# Minibinder variants against a bacterial Fe-S hydro-lyase beta subunit

Target sequence: MHEAVRHLRLPLESREVAMGLKPFERILLDGTLYVARDQAHKRFVSILSSGGQLPIPLKGSFIYYMGPSPAPVGRVIGSCGPTTSARMDPFTPLLLEHGLSGMVGKGPRSREVHDALVRHGGLYLQAYGGCGALYASRVISSTVVACEDLGPEAVFRLEVRDFPVVVAITPEGGSVFGG

Starting binder: MTEEERKVMREFMKFLRKMLREHFKNKSPEMTDEEIEKRVEEIVKEQIQDYRIQKEKVRRSEQ

Structure prediction before any mutation:
């Protein structure tokens, strides 16, 4: 039997696009995927707590938790494997409250993040670690858009095609992690 | 690990294995099928171990 694979275009046109997805559903992402990890998230929370404006749009947007290695000559980006999502758990509820539509990472999330995803209608997608070369091959372009001083932890905007992920936690509260 | 948790892990790894096989066949044509399967299983084992570690950390942090 052939297994269905859904394409999800980013940024999302509306929250309804993420409704009805099921845990373990196989997704290929197409479009704009933002990149930020630990230090960039700390800055996002500081900015929001002070009433400031983030350097990226949140509504419709997904943040991929990773820091790429330097791009080899002739390549768009270096290694693109995810970092552990739980490291962003302290920051995630505030970003969801301010309209972030979802994120991509690896591994389980805290109960607080799960509840915030449900409360705010967010979607958590899982990428695979150890697959950095695979993911780098699916990046069309990469641009640093903020926090250049953070080097590898800068904020990037990626354009991706056929970027493979799996639905992990849905806006309805479905979860691959819950028993 | 419970039986439910083992089933979850098997489902996550099905898609990963398929994608890795296709990737290595396309990007590393010099690799034999045996070499590809060995590399795929190394990556999968690392993901399973990392997942177990991270799940336990999340559980403990919520006590």
């Amino acid at each position: 039997m052939h297994e269905a694979v859904r394409h999800l275009r980013l940024p999302l046109e509306s929250r309804e696009v993420a409704m009805g997805l099921k845990p373990f559903e196989r997704i290929l992402l197409d479009g704009t995927l933002y990149v930020a990890r630990d230090q960039a998230h700390k800055r996002f929370v500081s900015i929001l707590s002070s009433g400031g404006q983030l350097p990226i749009p949140l509504k419709g947007s997904f943040i991929y938790y990773m820091g790429p290695s330097p791009a080899p000559v002739g390549r768009v980006i270096g290694s693109c494997g995810p970092t552990t999502s739980a490291r962003m758990d302290p920051f995630t509820p505030l970003l969801l409250e301010h309209g972030l539509s979802g994120m991509v990472g690896k591994g389980p999330r805290s109960r607080e993040v799960h509840d915030a995803l449900v409360r705010h209608g967010g979607l958590y997608l899982q990428a695979y670690g150890g697959c950095g070369a695979l993911y780098a091959s699916r990046v069309i372009s990469s641009t640093v858009v903020a926090c250049e001083d953070l080097g590898p932890e800068a904020v990037f905007r990626l354009e991706v095609r056929d970027f493979p992920v799996v639905v992990a936690i849905t806006p309805e509260g479905g979860s691959v992690f819950g028993g | 690990m419970t039986e439910e948790e083992r089933k979850v892990m098997r489902e996550f790894m099905k898609f990963l294995r398929k994608m890795l096989r296709e990737h290595f066949k396309n990007k590393s044509p010099e690799m034999t099928d045996e070499e590809i399967e060995k590399r795929v299983e190394e990556i999968v084992k690392e993901q399973i171990q990392d997942y177990r570690i991270q799940k336990e950390k999340v559980r403990r942090s919520e006590q």

The target was the beta subunit of a bacterial Fe-S type hydro-lyase of the tartrate/fumarate subfamily, or possibly one domain of it. Helix 1 of the 63-residue binder covered a largely hydrophobic target patch around Phe24, Tyr128, Pro164 and Val166, bordered by Arg26. Helix 2 ran from the target's Gly129–Gly130 loop past Lys106 and Pro108 to Arg111.

Every structure and binding outcome described here was computationally predicted, not measured. Each mutant was made from and compared with the reference, meaning the best design up to that point.

## Asp33Glu

Binder Asp33, in helix 2, had no persistent contact with the target. Replacing it with glutamate was predicted to be neutral. Glu33 found no partner either, and keeping the charge at a position outside the interface probably changed little.

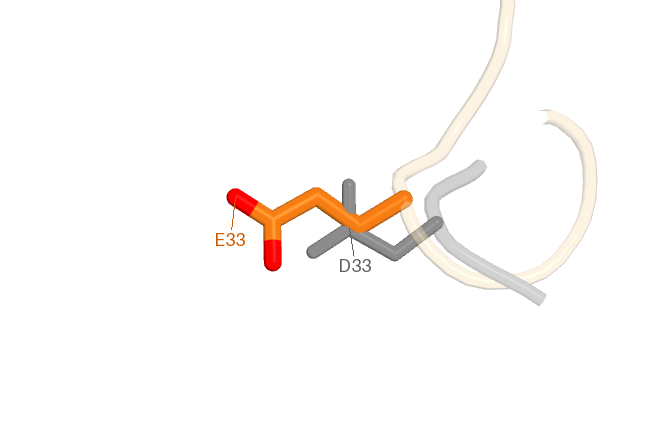
Asp33Glu, with the old side chain gray and the new one orange; target residues, blue in other close-ups, are too distant to appear. These views use one predicted model apiece and draw its polar contacts as dashes; some don't hold up in repeat predictions, and the text doesn't count them.

## Lys14His/Leu16Arg/Tyr51His

Binder Lys14 grazed target Arg26, Leu16 rested against target Tyr128, and Tyr51 lay on target Pro108 and Phe177. With all three replaced, predicted affinity fell sharply, and the mutant could not be placed reliably. Putting a charge at the hydrophobic Leu16 contact was a plausible cause, although no edit was tested alone.

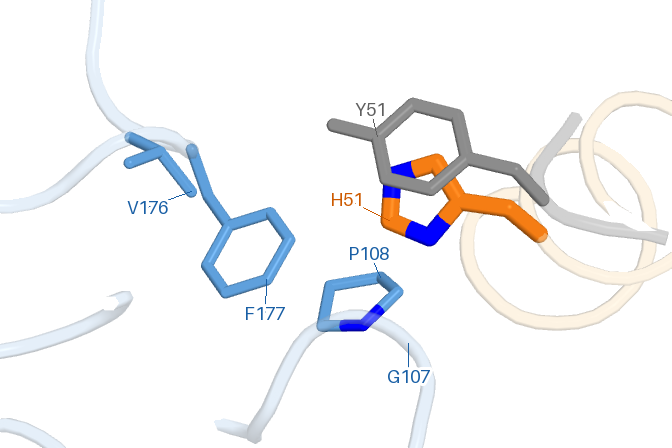
Tyr51His laid onto the reference pose, beside target Gly107, Pro108, Val176 and Phe177.

## Gln47Lys

In helix 2, binder Gln47 sat against target Gly129 and hydrogen-bonded to its backbone. Lysine here was predicted to be strongly deleterious. No dependable binding mode emerged, suggesting that this loop suited a neutral amide better than a longer, charged side chain.

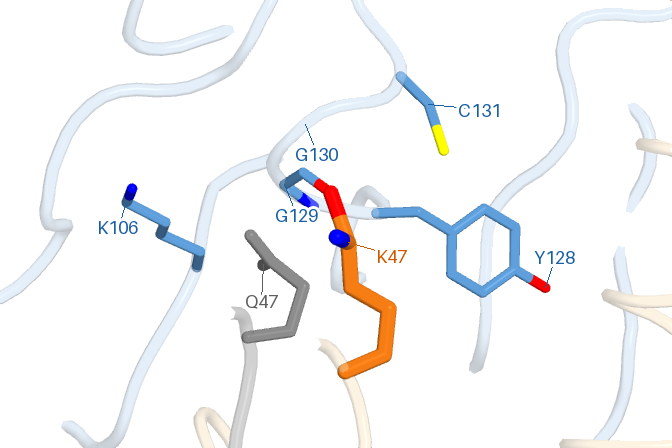
Gln47Lys with target Lys106 and the loop from Tyr128 to Cys131.

## Lys14Arg

Arginine replaced binder Lys14, the helix 1 residue that lightly touched target Arg26. Predicted affinity held about level, and the reference was kept. Arg14 formed a salt bridge with target Glu3 but also approached the positive Arg26, so attraction and repulsion may have cancelled.

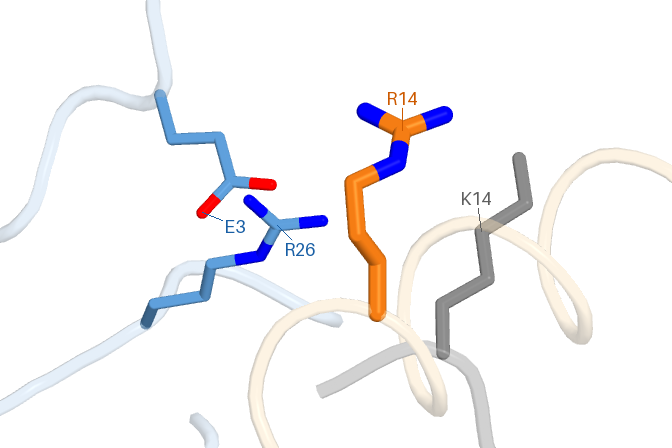
Lys14Arg with target Glu3 and Arg26.

## Glu11Lys/Lys55Glu/Glu62Asp

Binder Glu11 contacted target Phe24, Lys55 contacted target Pro108, and Glu62 hydrogen-bonded to the backbone of target Arg111. The modelled interface deteriorated in this mutant, leaving its placement uncertain. Either charge reversal could have contributed, as could the shorter reach of Asp62.

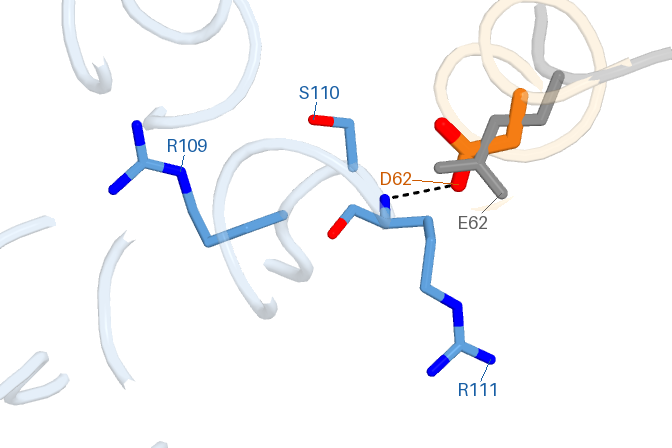
Glu62Asp with target Arg109, Ser110 and Arg111.

## Leu20Met

Binder Leu20, in helix 1, leaned on target Cys131. The edit to methionine was predicted to be neutral and was not retained. Met20 kept that contact and also reached target Leu134; either flexible or branched aliphatic chemistry apparently served here.

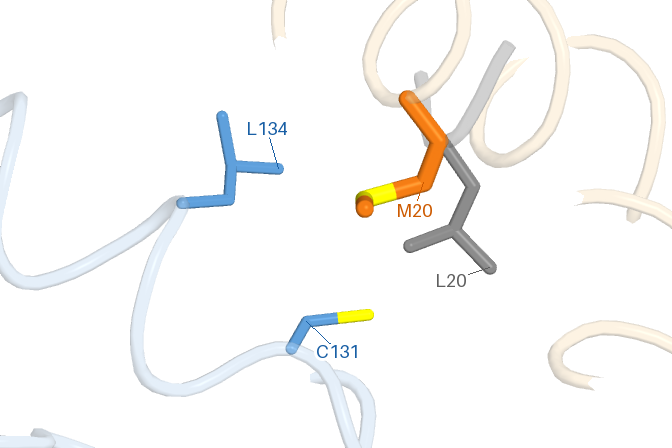
Leu20Met with target Cys131 and Leu134.

## Lys27Gln

Late in helix 1, binder Lys27 only brushed target Ser137. Glutamine left predicted affinity essentially unchanged, so the starting design remained the reference. Gln27 instead skimmed target Arg75, and both contacts were probably too marginal to matter.

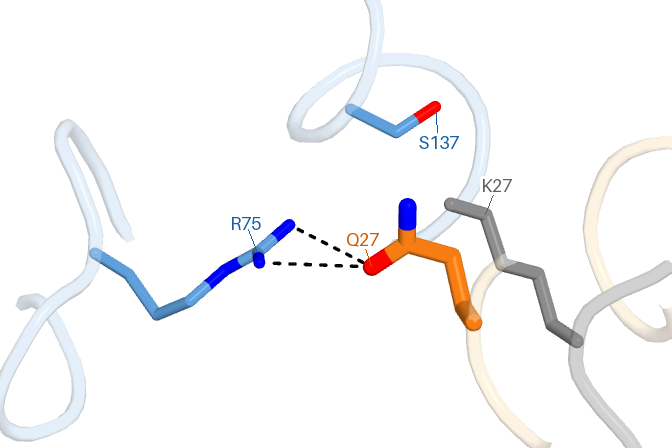
Lys27Gln with target Arg75 and Ser137.

## Phe12Leu/Met19Phe/Lys57Ala

Binder Phe12 lay against target Phe24, Gln126, Val166 and Val176, with a backbone hydrogen bond to target Tyr128. Binder Met19 touched target Pro164, while Lys57 had no lasting partner. Together the edits were predicted to be beneficial, and this mutant became the reference.

Leu12 kept the hydrogen bond and contacted target Phe24, Arg26 and Val166. Phe19 spread across target Leu28, Leu134, Arg138 and Pro164, and binder Glu22 gained a salt bridge to Arg138. Binder Gln47 and Tyr51 lost their packing against target Gly129 and Phe177, respectively. Moving aromatic bulk along helix 1 may have fitted the patch better, but the gain could not be assigned to one edit.

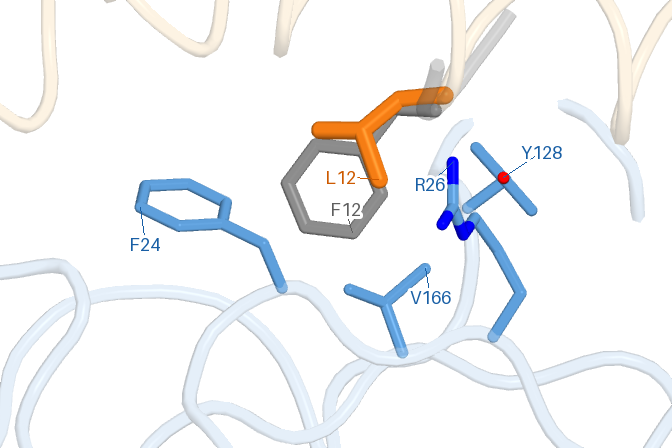
Phe12Leu, with the old binder laid onto the new pose, among target Phe24, Arg26, Tyr128 and Val166.

## Glu11Tyr/Gln47Met/Gln54Asn

In the new reference, binder Glu11 formed a salt bridge with target Arg26. Binder Gln47 touched target Tyr128 and hydrogen-bonded to the Gly129 backbone, while binder Gln54 lay along target Gly107 and Pro108 and hydrogen-bonded to Gln126. A steep fall in predicted affinity followed the three edits. The complex was too uncertain for contacts to be read; each edit could have disrupted a polar interaction.

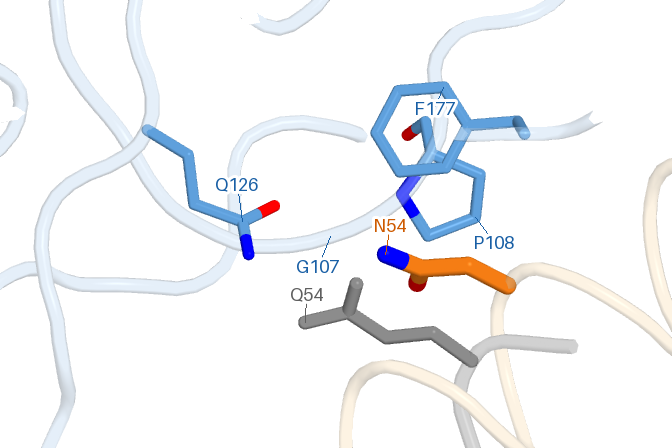
Gln54Asn with target Gly107, Pro108, Gln126 and Phe177.

## Glu11Trp/Leu20Tyr/His23Trp

Large aromatics replaced three binder residues: Glu11, paired with target Arg26; Leu20, just reaching target Cys131 and Leu134; and His23, resting on target Ala133 and Leu134. The combination was predicted to be deleterious.

The binder docked differently. Trp11 contacted target Val5, Arg26, Leu28 and Pro164, but Tyr20 and Trp23 only grazed target Ala133 and Arg75, respectively. The combined bulk may have prevented helix 1 from seating as before.

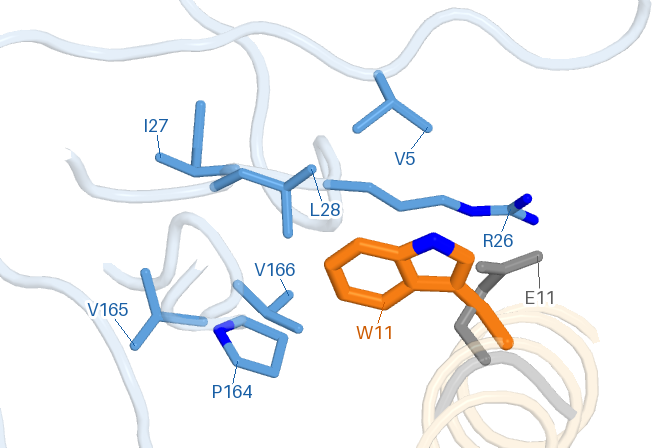
Glu11Trp, with the old binder laid onto the new pose, near target residues including Val5, Arg26, Leu28 and Pro164.

## Gln47Tyr

This mutant put tyrosine in place of binder Gln47, which met target Tyr128 and the Gly129 backbone. The modelled interface deteriorated severely, with no trustworthy docking arrangement. As with lysine, a larger side chain probably fitted poorly so close to the loop's main chain.

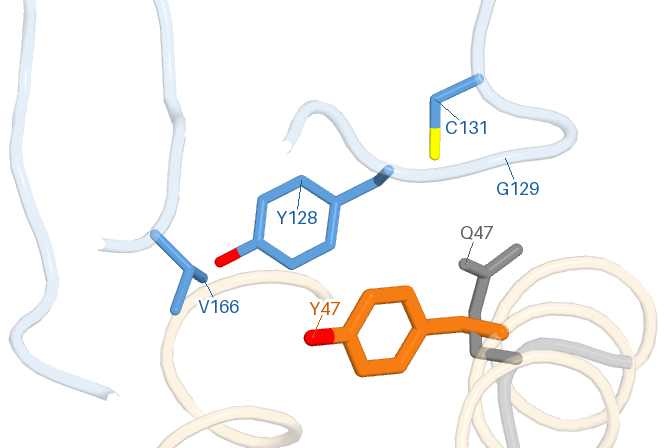
Gln47Tyr with target Tyr128, Gly129, Cys131 and Val166.

## Phe15Leu

Binder Phe15, midway along helix 1, contacted target Val5, Arg26, Leu28, Tyr128 and Pro164. With leucine there, predicted affinity rose substantially, and the edit was carried forward.

The binder shifted, setting Leu15 against target Phe24, Arg26 and Val166. Binder Val8 moved from target Phe24 to Val176 and Phe177, and binder Glu11 gained contact with Phe24. Binder Leu12 and Phe19 lost contact with target Val166 and Leu28, respectively. The smaller side chain likely let the whole helix settle more favorably.

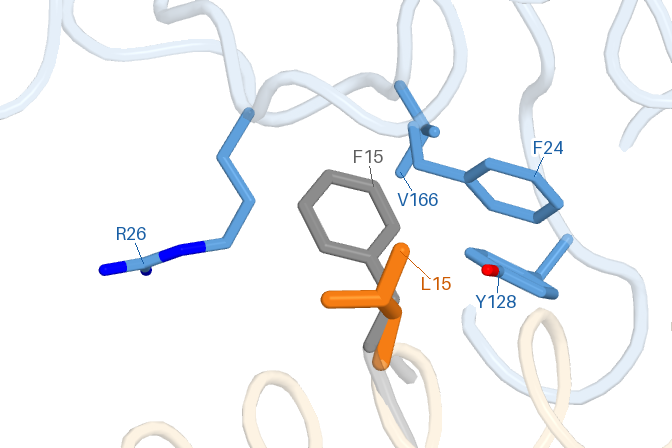
Phe15Leu, with the old binder laid onto the new pose, among target Phe24, Arg26, Tyr128 and Val166.

## Ile43His

Binder Ile43, in helix 2, covered target Gly130. Histidine was predicted to be highly deleterious. His43 hydrogen-bonded to the Gly130 backbone and binder Gln47 to that of target Gly129, but binder Leu20 lost target Cys131, and binder Ser61 lost its hydrogen bond and packing with target Asp89. The new polar bonds apparently did not repay the loss of a hydrophobic side chain and of contacts elsewhere.

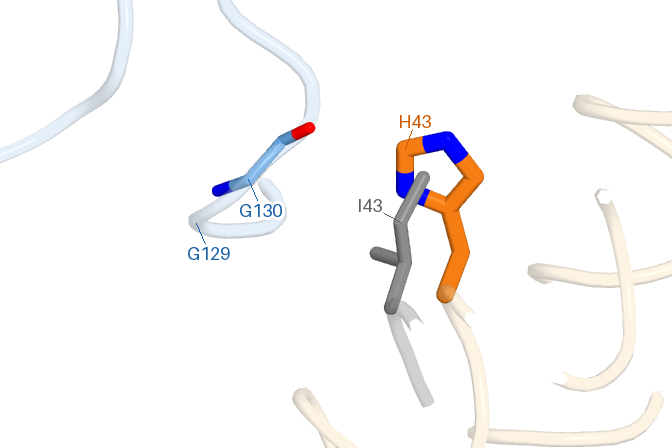
Ile43His with target Gly129 and Gly130.

## Glu4Arg

Near the start of helix 1, binder Glu4 made no consistent target contact. Reversing its charge caused a large fall in predicted affinity. Arg4 reached target Gly178, while binder Val8, Leu20 and Ile43 separated from target Phe177, Cys131 and Gly130, respectively. The local contact did not explain these wider losses, although a positive charge near a helix's N-terminus can be destabilizing.

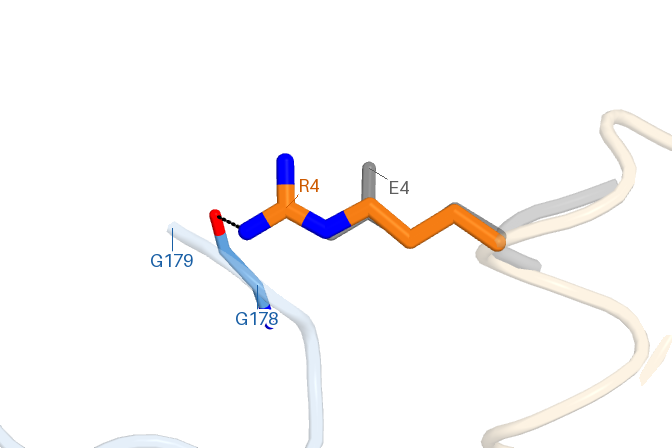
Glu4Arg with target Gly178 and Gly179.

## Lys55Leu

Binder Lys55, in helix 2, made only glancing contact with target Pro108 in the reference. The modelled interface improved with leucine, and this mutant became the reference. Leu55 touched Pro108 just as lightly, so contacts did not account for the gain. Leucine may have supported the helix or better suited the nonpolar proline ring.

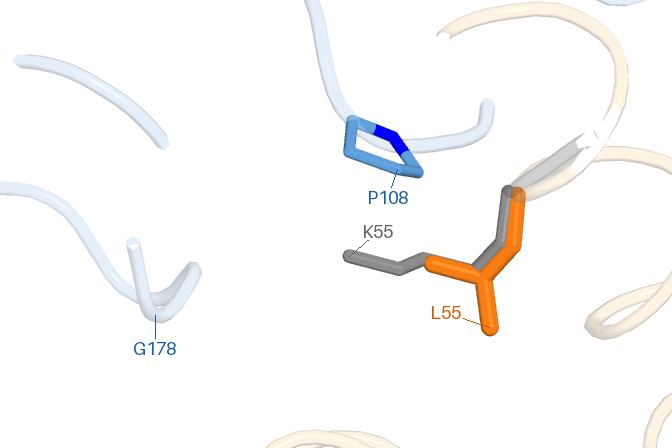
Lys55Leu with target Pro108 and Gly178.

## Phe12Leu/Phe15Leu/Met19Phe/Lys55Leu/Lys57Ala

The best design overall combined these retained edits. Its interface was modelled with confidence, and its predicted affinity was far above that of the start.

Final binder: MTEEERKVMRELMKLLRKFLREHFKNKSPEMTDEEIEKRVEEIVKEQIQDYRIQLEAVRRSEQ

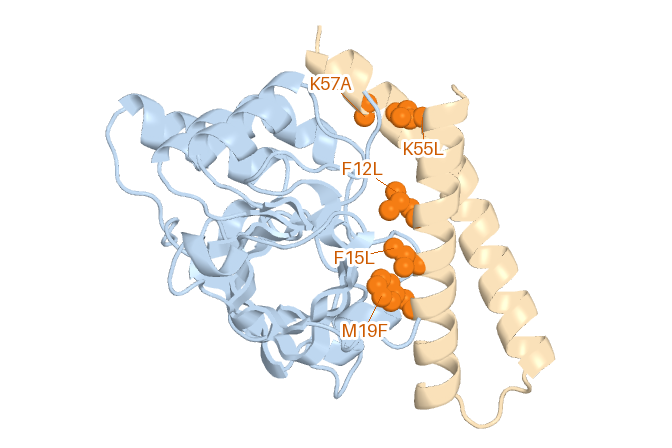
The final complex, with the target pale blue, the binder pale orange and side chains that differ from the start as orange spheres.

## What the predictions favored

On helix 1, the predictions favored hydrophobic side chains of well-matched size. Leucines at binder positions 12 and 15 met target Phe24, with leucine clearly preferred over phenylalanine at 15. Binder Phe19, introduced alongside other edits, covered target Arg26, Tyr128 and Pro164–Val166. Binder Val8, Leu16, Leu20 and His23 extended this face, and methionine was tolerated at 20.

On helix 2, the favored pattern was mixed. Hydrophobic Ile43 and neutral Gln47 lay against the target's glycine loop, Asp50 paired with target Lys106, and Val58 covered the region around target Pro108. Binder Gln54, Ser61 and Glu62 hydrogen-bonded to the target's Gly107 backbone, Asp89 and Arg111 backbone, respectively. Leucine was preferred over lysine at binder position 55.

The predictions argued against lysine or tyrosine at binder position 47, histidine at 43 and arginine at 4, and against placing large aromatics at 11, 20 and 23 together. They also disfavored the combinations that put a charge at 16, reversed charges at 11 and 55, or altered the polar residues at 11, 47 and 54.